# Minibinder mutations against a LytTR family regulator

The target is a LytTR family transcriptional regulator from Carboxylicivirga, possibly a single domain of it.

Target sequence: MKKSTLILECQNQVQRIKCQHIVYLQYQQGAIRIWLNNNTQKQHSKSLRVVEQSLPDNFVKINRNVIINLHYLSAYFKTSQKVVLENGVEFDVSRRNASPLLGKILLLT

Starting minibinder: SNFKFSEAEAREDFRRFKKALGKDDEELKEGFYNLEDLRDDLIRYGKKKELREFDKKFKKAKKAYKKAMAARRARKAKKKQ

Predicted starting complex, target first:
């Protein structure tokens, strides 16, 4: 299912986040930190798996803690298994996610 | 590298795996693969002390995972009769 908006419920509030504004999501210490293209972040107490199910196809898990938006991918270095995002952030790509990541990059040209 | 090992996050990952033992096949696999990926990170980033401590719990989790997957396969084979 394709979605243009990520909807996050916590306590007595509902957050609506346009997926096009999301650069990457990172799970840390029981919460998801969602980094936006305006250099701010949102936080939510959901698992990465649950949030991943709500994201469109241009979002891809690259390691146990990180999902990136391919729209913001600057480079993927196959030898060192690293990605660099347009905001300069770098992440390592895990063994399990390397082949699916490369496949998705090539398909979305 | 952005890797930072946290004992609290590792404990949470083991807790989530234990919960996943009562969930569907995909959630169980995800829970165990998450532990494997953390173990791979400990190796990749040379965290030998942390790896030794991690492996004390990981050996138990792996045994539980193998037992759970075997039981699920047996139940599926029985249903196909």

All structures and effects described here are computed predictions, and real binding may differ.

## Binder helices 1 and 2

Step 1 introduces L42M in helix 2 of the starting design, which has no reliable placement on the target and thus no assignable contacts. Predicted affinity is essentially unchanged. The placement stays uncertain, and the starting design remains the template.

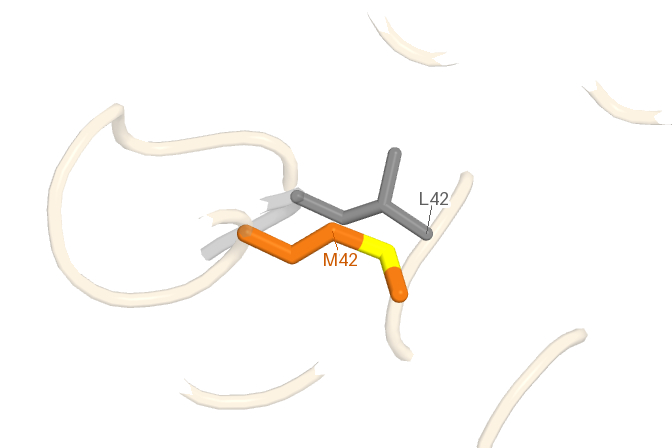
L42M, with no target residue near enough to draw; close-ups show old side chains in gray, new ones in orange and target residues in blue. Throughout, dashed lines are the polar contacts of just the one model drawn; the text counts only contacts that most of the models share.

Step 2 combines S1T/E30Q/N34S/D37P, again at positions without known contacts. The variant is a poorer predicted binder and is dropped. No dependable pose emerges to explain this, although proline tends to disrupt helices.

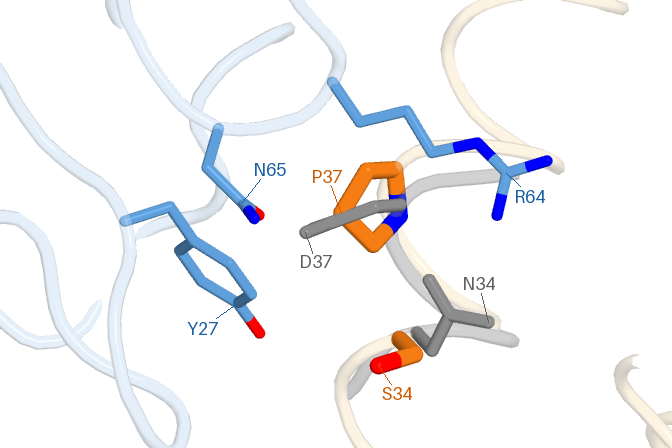
D37P and N34S near target Y27, R64 and N65, with the old binder laid onto the new pose.

Step 3 applies E12D/D24E/Y33E to the still unplaced template. Predicted affinity is higher, and the variant becomes the template. A defined interface appears: D12 hydrogen-bonds to target Y27, E33 packs against target R96 and forms a salt bridge with it, and E24 makes no lasting contact. The new charge pair plausibly anchors helix 2, but no mutation is tested alone.

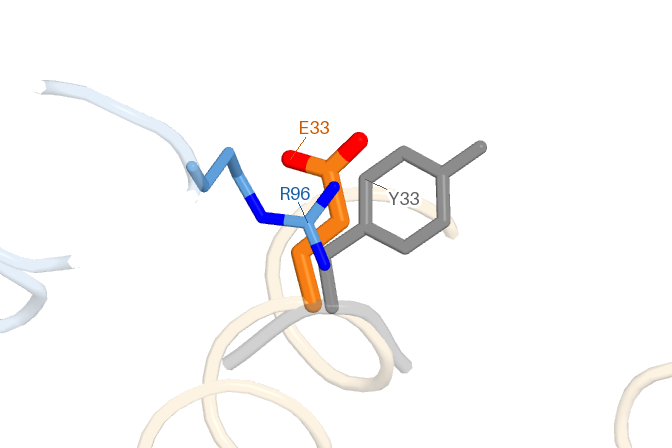
Y33E beside target R96.

## The acidic face of the binder

In step 4, E36Q alters another salt-bridge partner of target R96. The mutation is predicted to impair binding and is rejected. Q36 still hydrogen-bonds to that arginine, and since glutamine is about the size of glutamate, the missing charge is the likely cause.

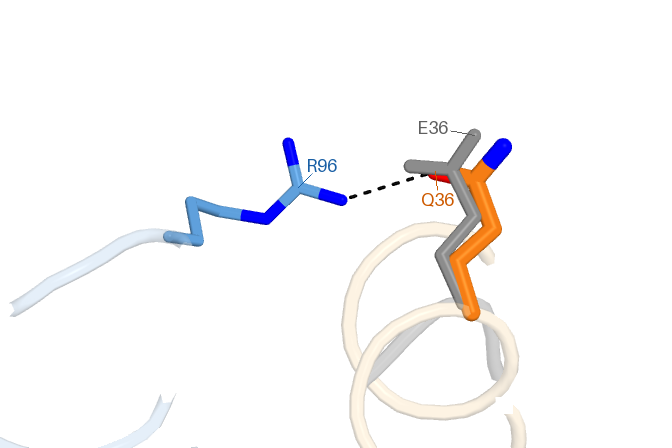
E36Q beside target R96.

Step 5 tests E9A/E36V/L38M/R44V. In the template, E9 and E36 pair with target R64 and R96, respectively, L38 rests against target R64, and R44 hydrogen-bonds to the backbone of target S80 and V93. Predicted affinity is much lower, so the template stands. The pose becomes uncertain, perhaps because several polar anchors vanish together.

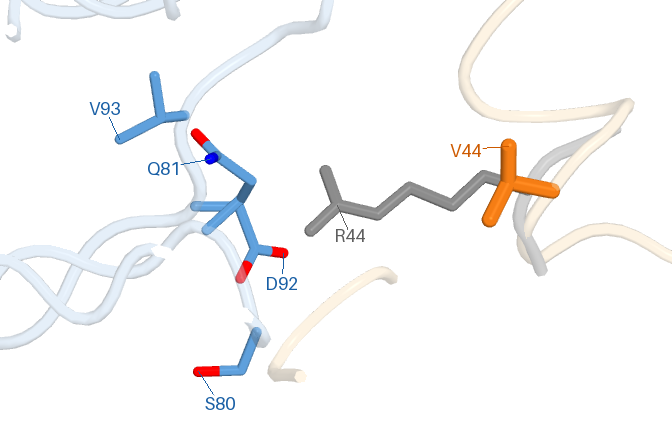
R44V on the template's pose, near target S80, Q81, D92 and V93.

Step 6, E33K/E36V/L38H, replaces two acids paired with target R96 and the leucine against target R64. This variant is predicted to bind far worse and is discarded. It cannot be placed reliably; removing both acids and adding a lysine probably turns attraction to target R96 into repulsion.

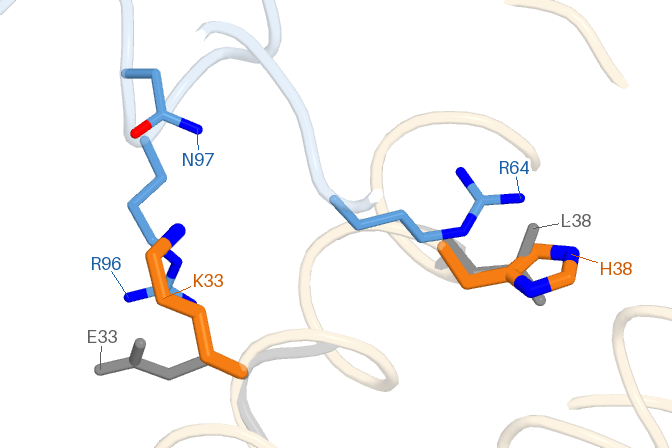
E33K and L38H on the template's pose, near target R64, R96 and N97.

Step 7 makes the single mutation D41E, lengthening an acid that forms a salt bridge with target R64. It is predicted to be helpful and enters the template. E41 makes the same bridge, so the contacts do not explain the gain. Longer reach or glutamate's greater preference for helices may contribute.

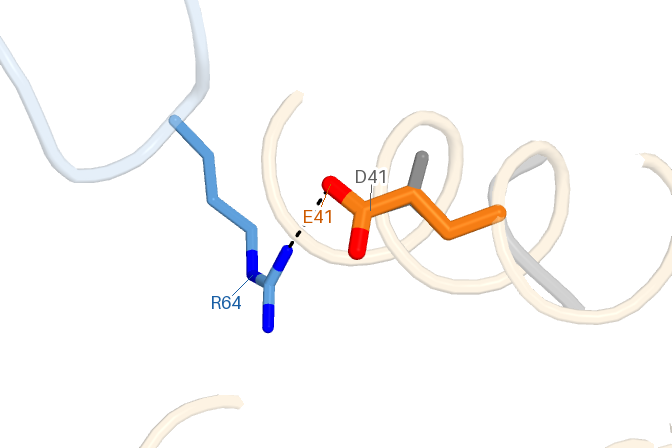
D41E beside target R64.

Step 8 brings E9A/E30Q/N34H/L38K. E9 pairs with target R64, against which N34 and L38 also pack, while E30 lies along target R49 and bridges to both it and target K61. The set is predicted to be very harmful and is not kept. No convincing pose survives, plausibly because two acids are lost and a lysine arrives beside a target arginine.

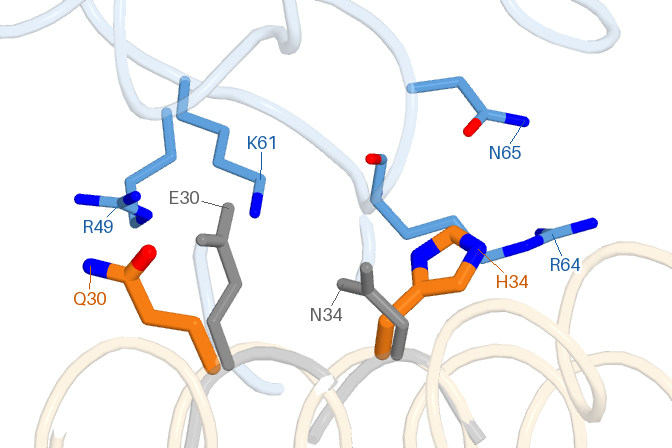
E30Q and N34H on the template's pose, near target R49, K61, R64 and N65.

## Contacts around target Y27, R49 and D92

Step 9 examines R16S/E33F/L38V/R44Y. The original residues touch, in order, target Y27, R96, R64 and the backbone of S80 and V93. Predicted affinity falls steeply, and the template is retained. The binder has no secure position, which may reflect the combined loss of a salt bridge, backbone hydrogen bonds and packing.

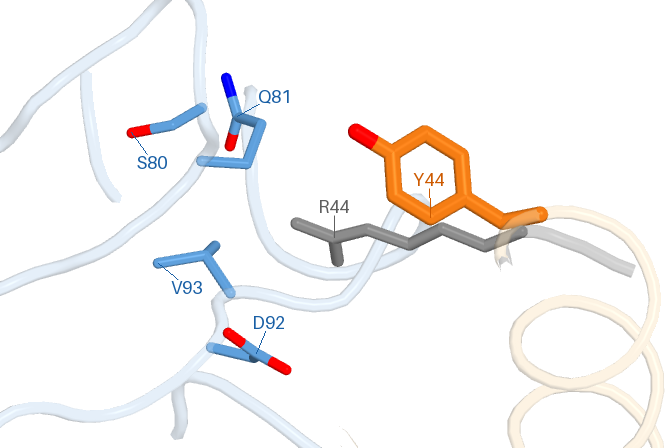
R44Y on the template's pose, near target S80, Q81, D92 and V93.

In step 10, R16L/E36D/Y45R changes residues that pack against target Y27, pair with target R96 and hydrogen-bond to target D92, respectively. The result is a far poorer predicted binder and is set aside. Locally little seems amiss: L16 and D36 keep those contacts, and R45 forms a salt bridge with target D92. Elsewhere, binder N34 gains a hydrogen bond to target K61, but binder R44 loses both backbone bonds, and binder E30 gives up its bridge to target R49 and approaches the like-charged target E52. A shifted pose may therefore be responsible.

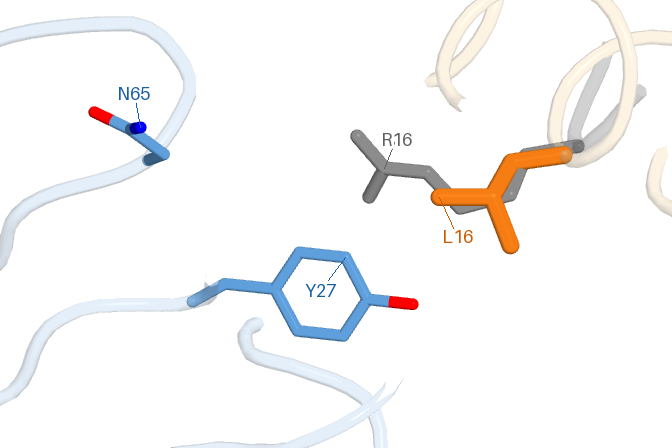
R16L near target Y27 and N65.

Step 11 introduces D13L/K23G/E30D/K79A. D13 pairs with target R64 and E30 with target R49 and K61, whereas neither lysine has a steady contact. The combination is predicted to improve binding and is adopted. L13 only grazes target R64. D30 still packs against target R49 but bridges only to target K61, and binder E27 also loses its bridge to target R49. These losses do not account for a gain, though removing two lysines may suit a basic surface.

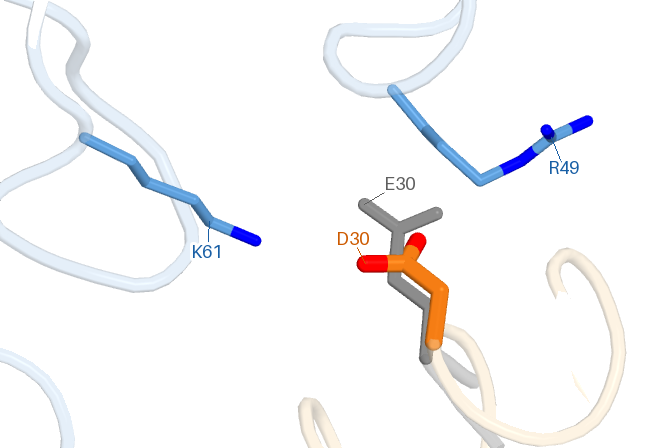
E30D near target R49 and K61.

Step 12 tries F3I/E9D/R16K/E33T. F3 brushes target R64, E9 bonds to target R64 and N65, R16 lies against target Y27, and E33 pairs with target R96. Binding is predicted to be much worse, and the mutations are abandoned. The pose is no longer dependable. Possibly D9 is too short for its partners, or the uncharged T33 cannot hold target R96.

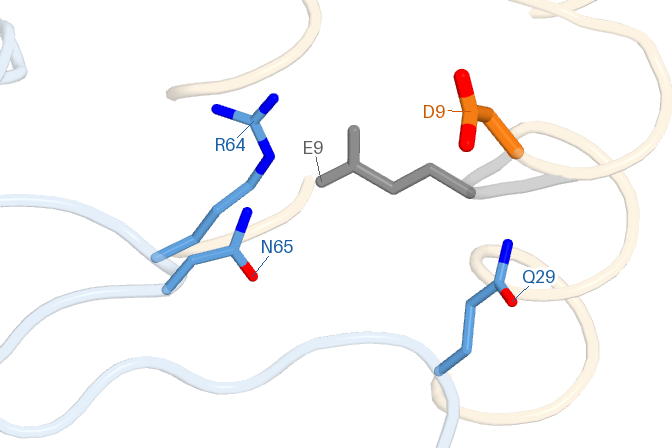
E9D on the template's pose, near target Q29, R64 and N65.

## Binder helix 2 and the N-terminus

Step 13 consists of D30N/D40E/R44K. D30 pairs with target K61, D40 with target R95, and R44 hydrogen-bonds to the backbone of target S80. Although chemically conservative, the set is predicted to impair binding severely and is rejected. No trustworthy placement remains. Lost charge at position 30 or altered geometry at 40 and 44 could each matter.

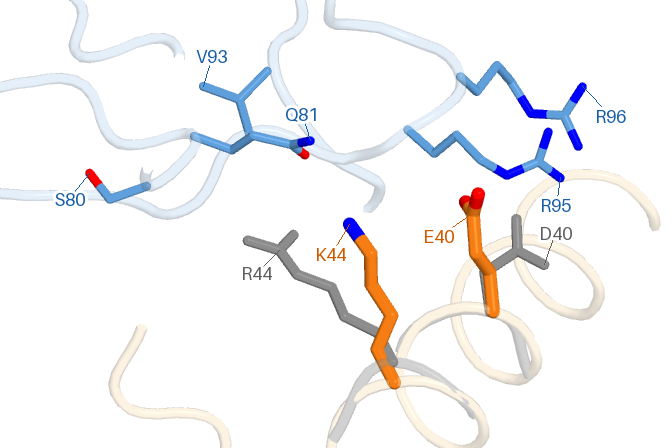
R44K and D40E on the template's pose, near target S80, Q81, V93, R95 and R96.

Step 14 is the reversion E41D. In the current template, E41 sits near the like-charged target D92 and no longer bridges to target R64. Predicted affinity is lower, so glutamate stays. D41 restores the bridge and binder S1 gains a hydrogen bond to target D92, but binder D37 stops packing against target R96 and binder R44 releases the backbone of target S80. The shorter acid may reach its partner at the expense of neighboring contacts.

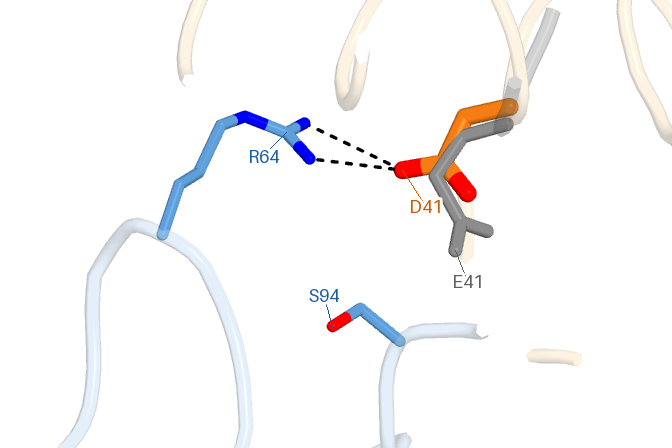
E41D near target R64 and S94.

Step 15 tests F3Y/E26D/D37S. F3 and E26 lightly touch target R64 and R49, respectively, while D37 packs between target R64 and R96 and pairs with the latter. The variant is predicted to bind much worse and is not retained. Y3 has no stable contact, D26 bridges to target R49, and S37 packs against and hydrogen-bonds to target R64. Binder E41 also trades its proximity to target D92 for a bridge to target R64. These gains apparently fail to offset the lost pairing with target R96.

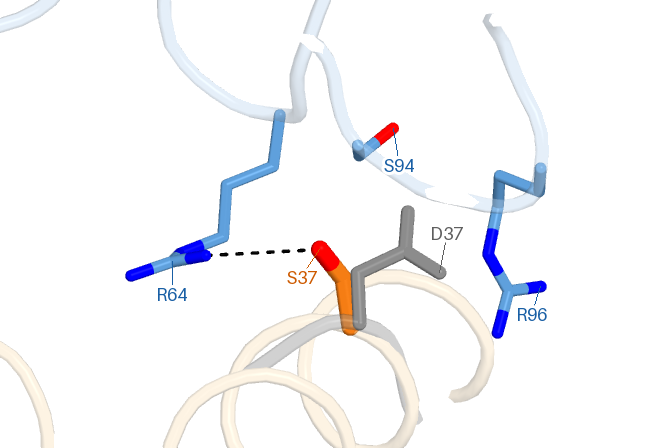
D37S near target R64, S94 and R96.

Step 16 combines E26A/Y45K/E50D/R73K. E26 and Y45 make only glancing contact with target R49 and D92, respectively, and the two helix 3 residues make none consistently. Predicted affinity rises, giving a new template. K45 forms a salt bridge with target D92, and binder E41 regains its bridge to target R64, although binder R44 loses its backbone bond. A26 stays marginal, and D50 and K73 remain off the interface. The new charge pairs may help, but R45 made a similar bridge in step 10, so that contact alone is no guarantee.

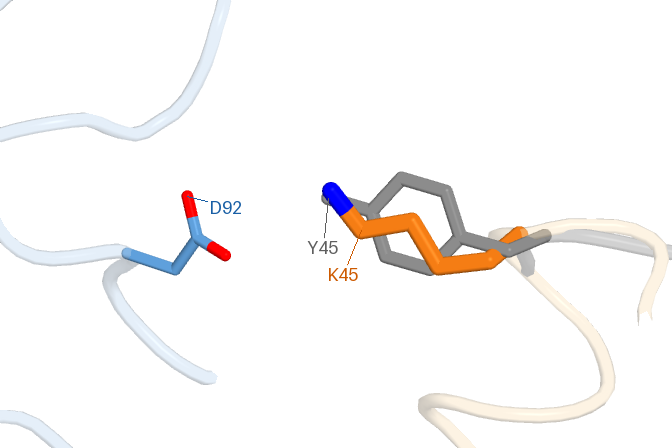
Y45K beside target D92.

Step 17 applies S1K/R15N/E27D/E33R. S1 skims target K82, E90 and D92, R15 skims target Y27, and E27 skims target R49, while E33 packs and pairs with target R96. The set is predicted to be strongly harmful and is discarded. The pose becomes unreliable, most plausibly because R33 confronts target R96 with a like charge.

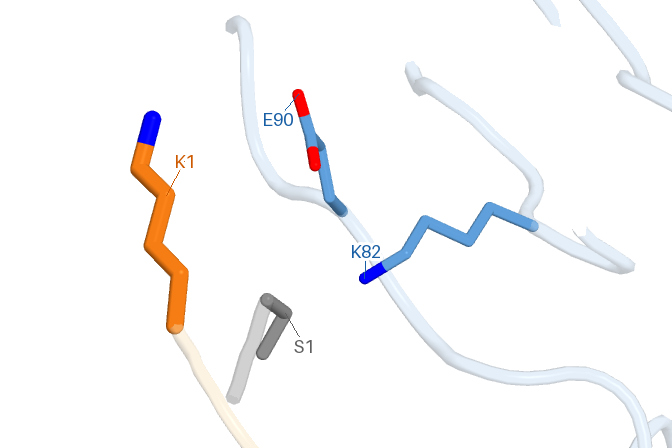
S1K on the template's pose, near target K82 and E90.

## The complex and the target's preferences

The best design is the template from step 16, which carries the mutations of steps 3, 7, 11 and 16. It is predicted to bind far better than the starting design, with a confidently modelled interface.

Final minibinder: SNFKFSEAEARDLFRRFKKALGGEDAELKDGFENLEDLRDELIRKGKKKDLREFDKKFKKAKKAYKKAMAARKARKAKAKQ

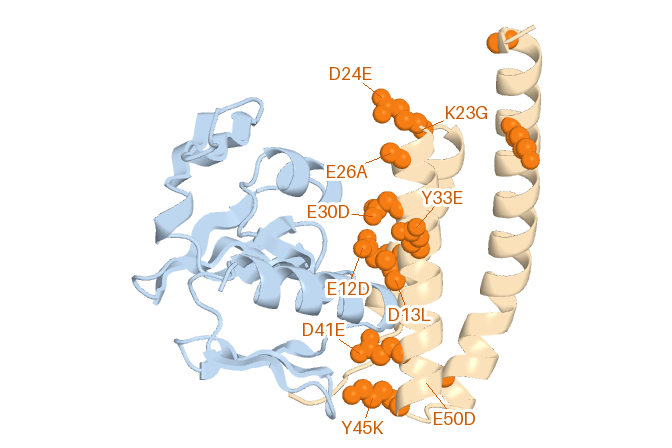
The final complex, with the target in pale blue, the binder in pale orange and side chains that differ from the start as orange spheres.

The predictions favor an acidic face on helix 2, matched to the target's basic residues. Binder E33, E36 and D37 surround target R96, D40 pairs with target R95, and D30 pairs with target K61 while packing against target R49. Target R64 takes salt bridges from binder E9 and E41 and packing from binder N34 and L38. On helix 1, E9 also hydrogen-bonds to target N65, and D12 and R16 engage target Y27. A positive charge fits at binder position 45, opposite target D92, with lysine in the best design.

Single mutations give the firmest evidence: glutamate is preferred over glutamine at binder position 36, and over aspartate at 41 despite nearby target D92. The other preferences are inferred from contacts and combined mutations. The predictions argue against neutralizing or reversing the acids around target R96, removing the charge at binder position 9 or 30, or placing lysine or histidine at 38. Binder R44 is best left alone, as every variant replacing it fares badly, although it has no steady contact in the final complex. Extra salt bridges are not favored when they come at the cost of these central contacts.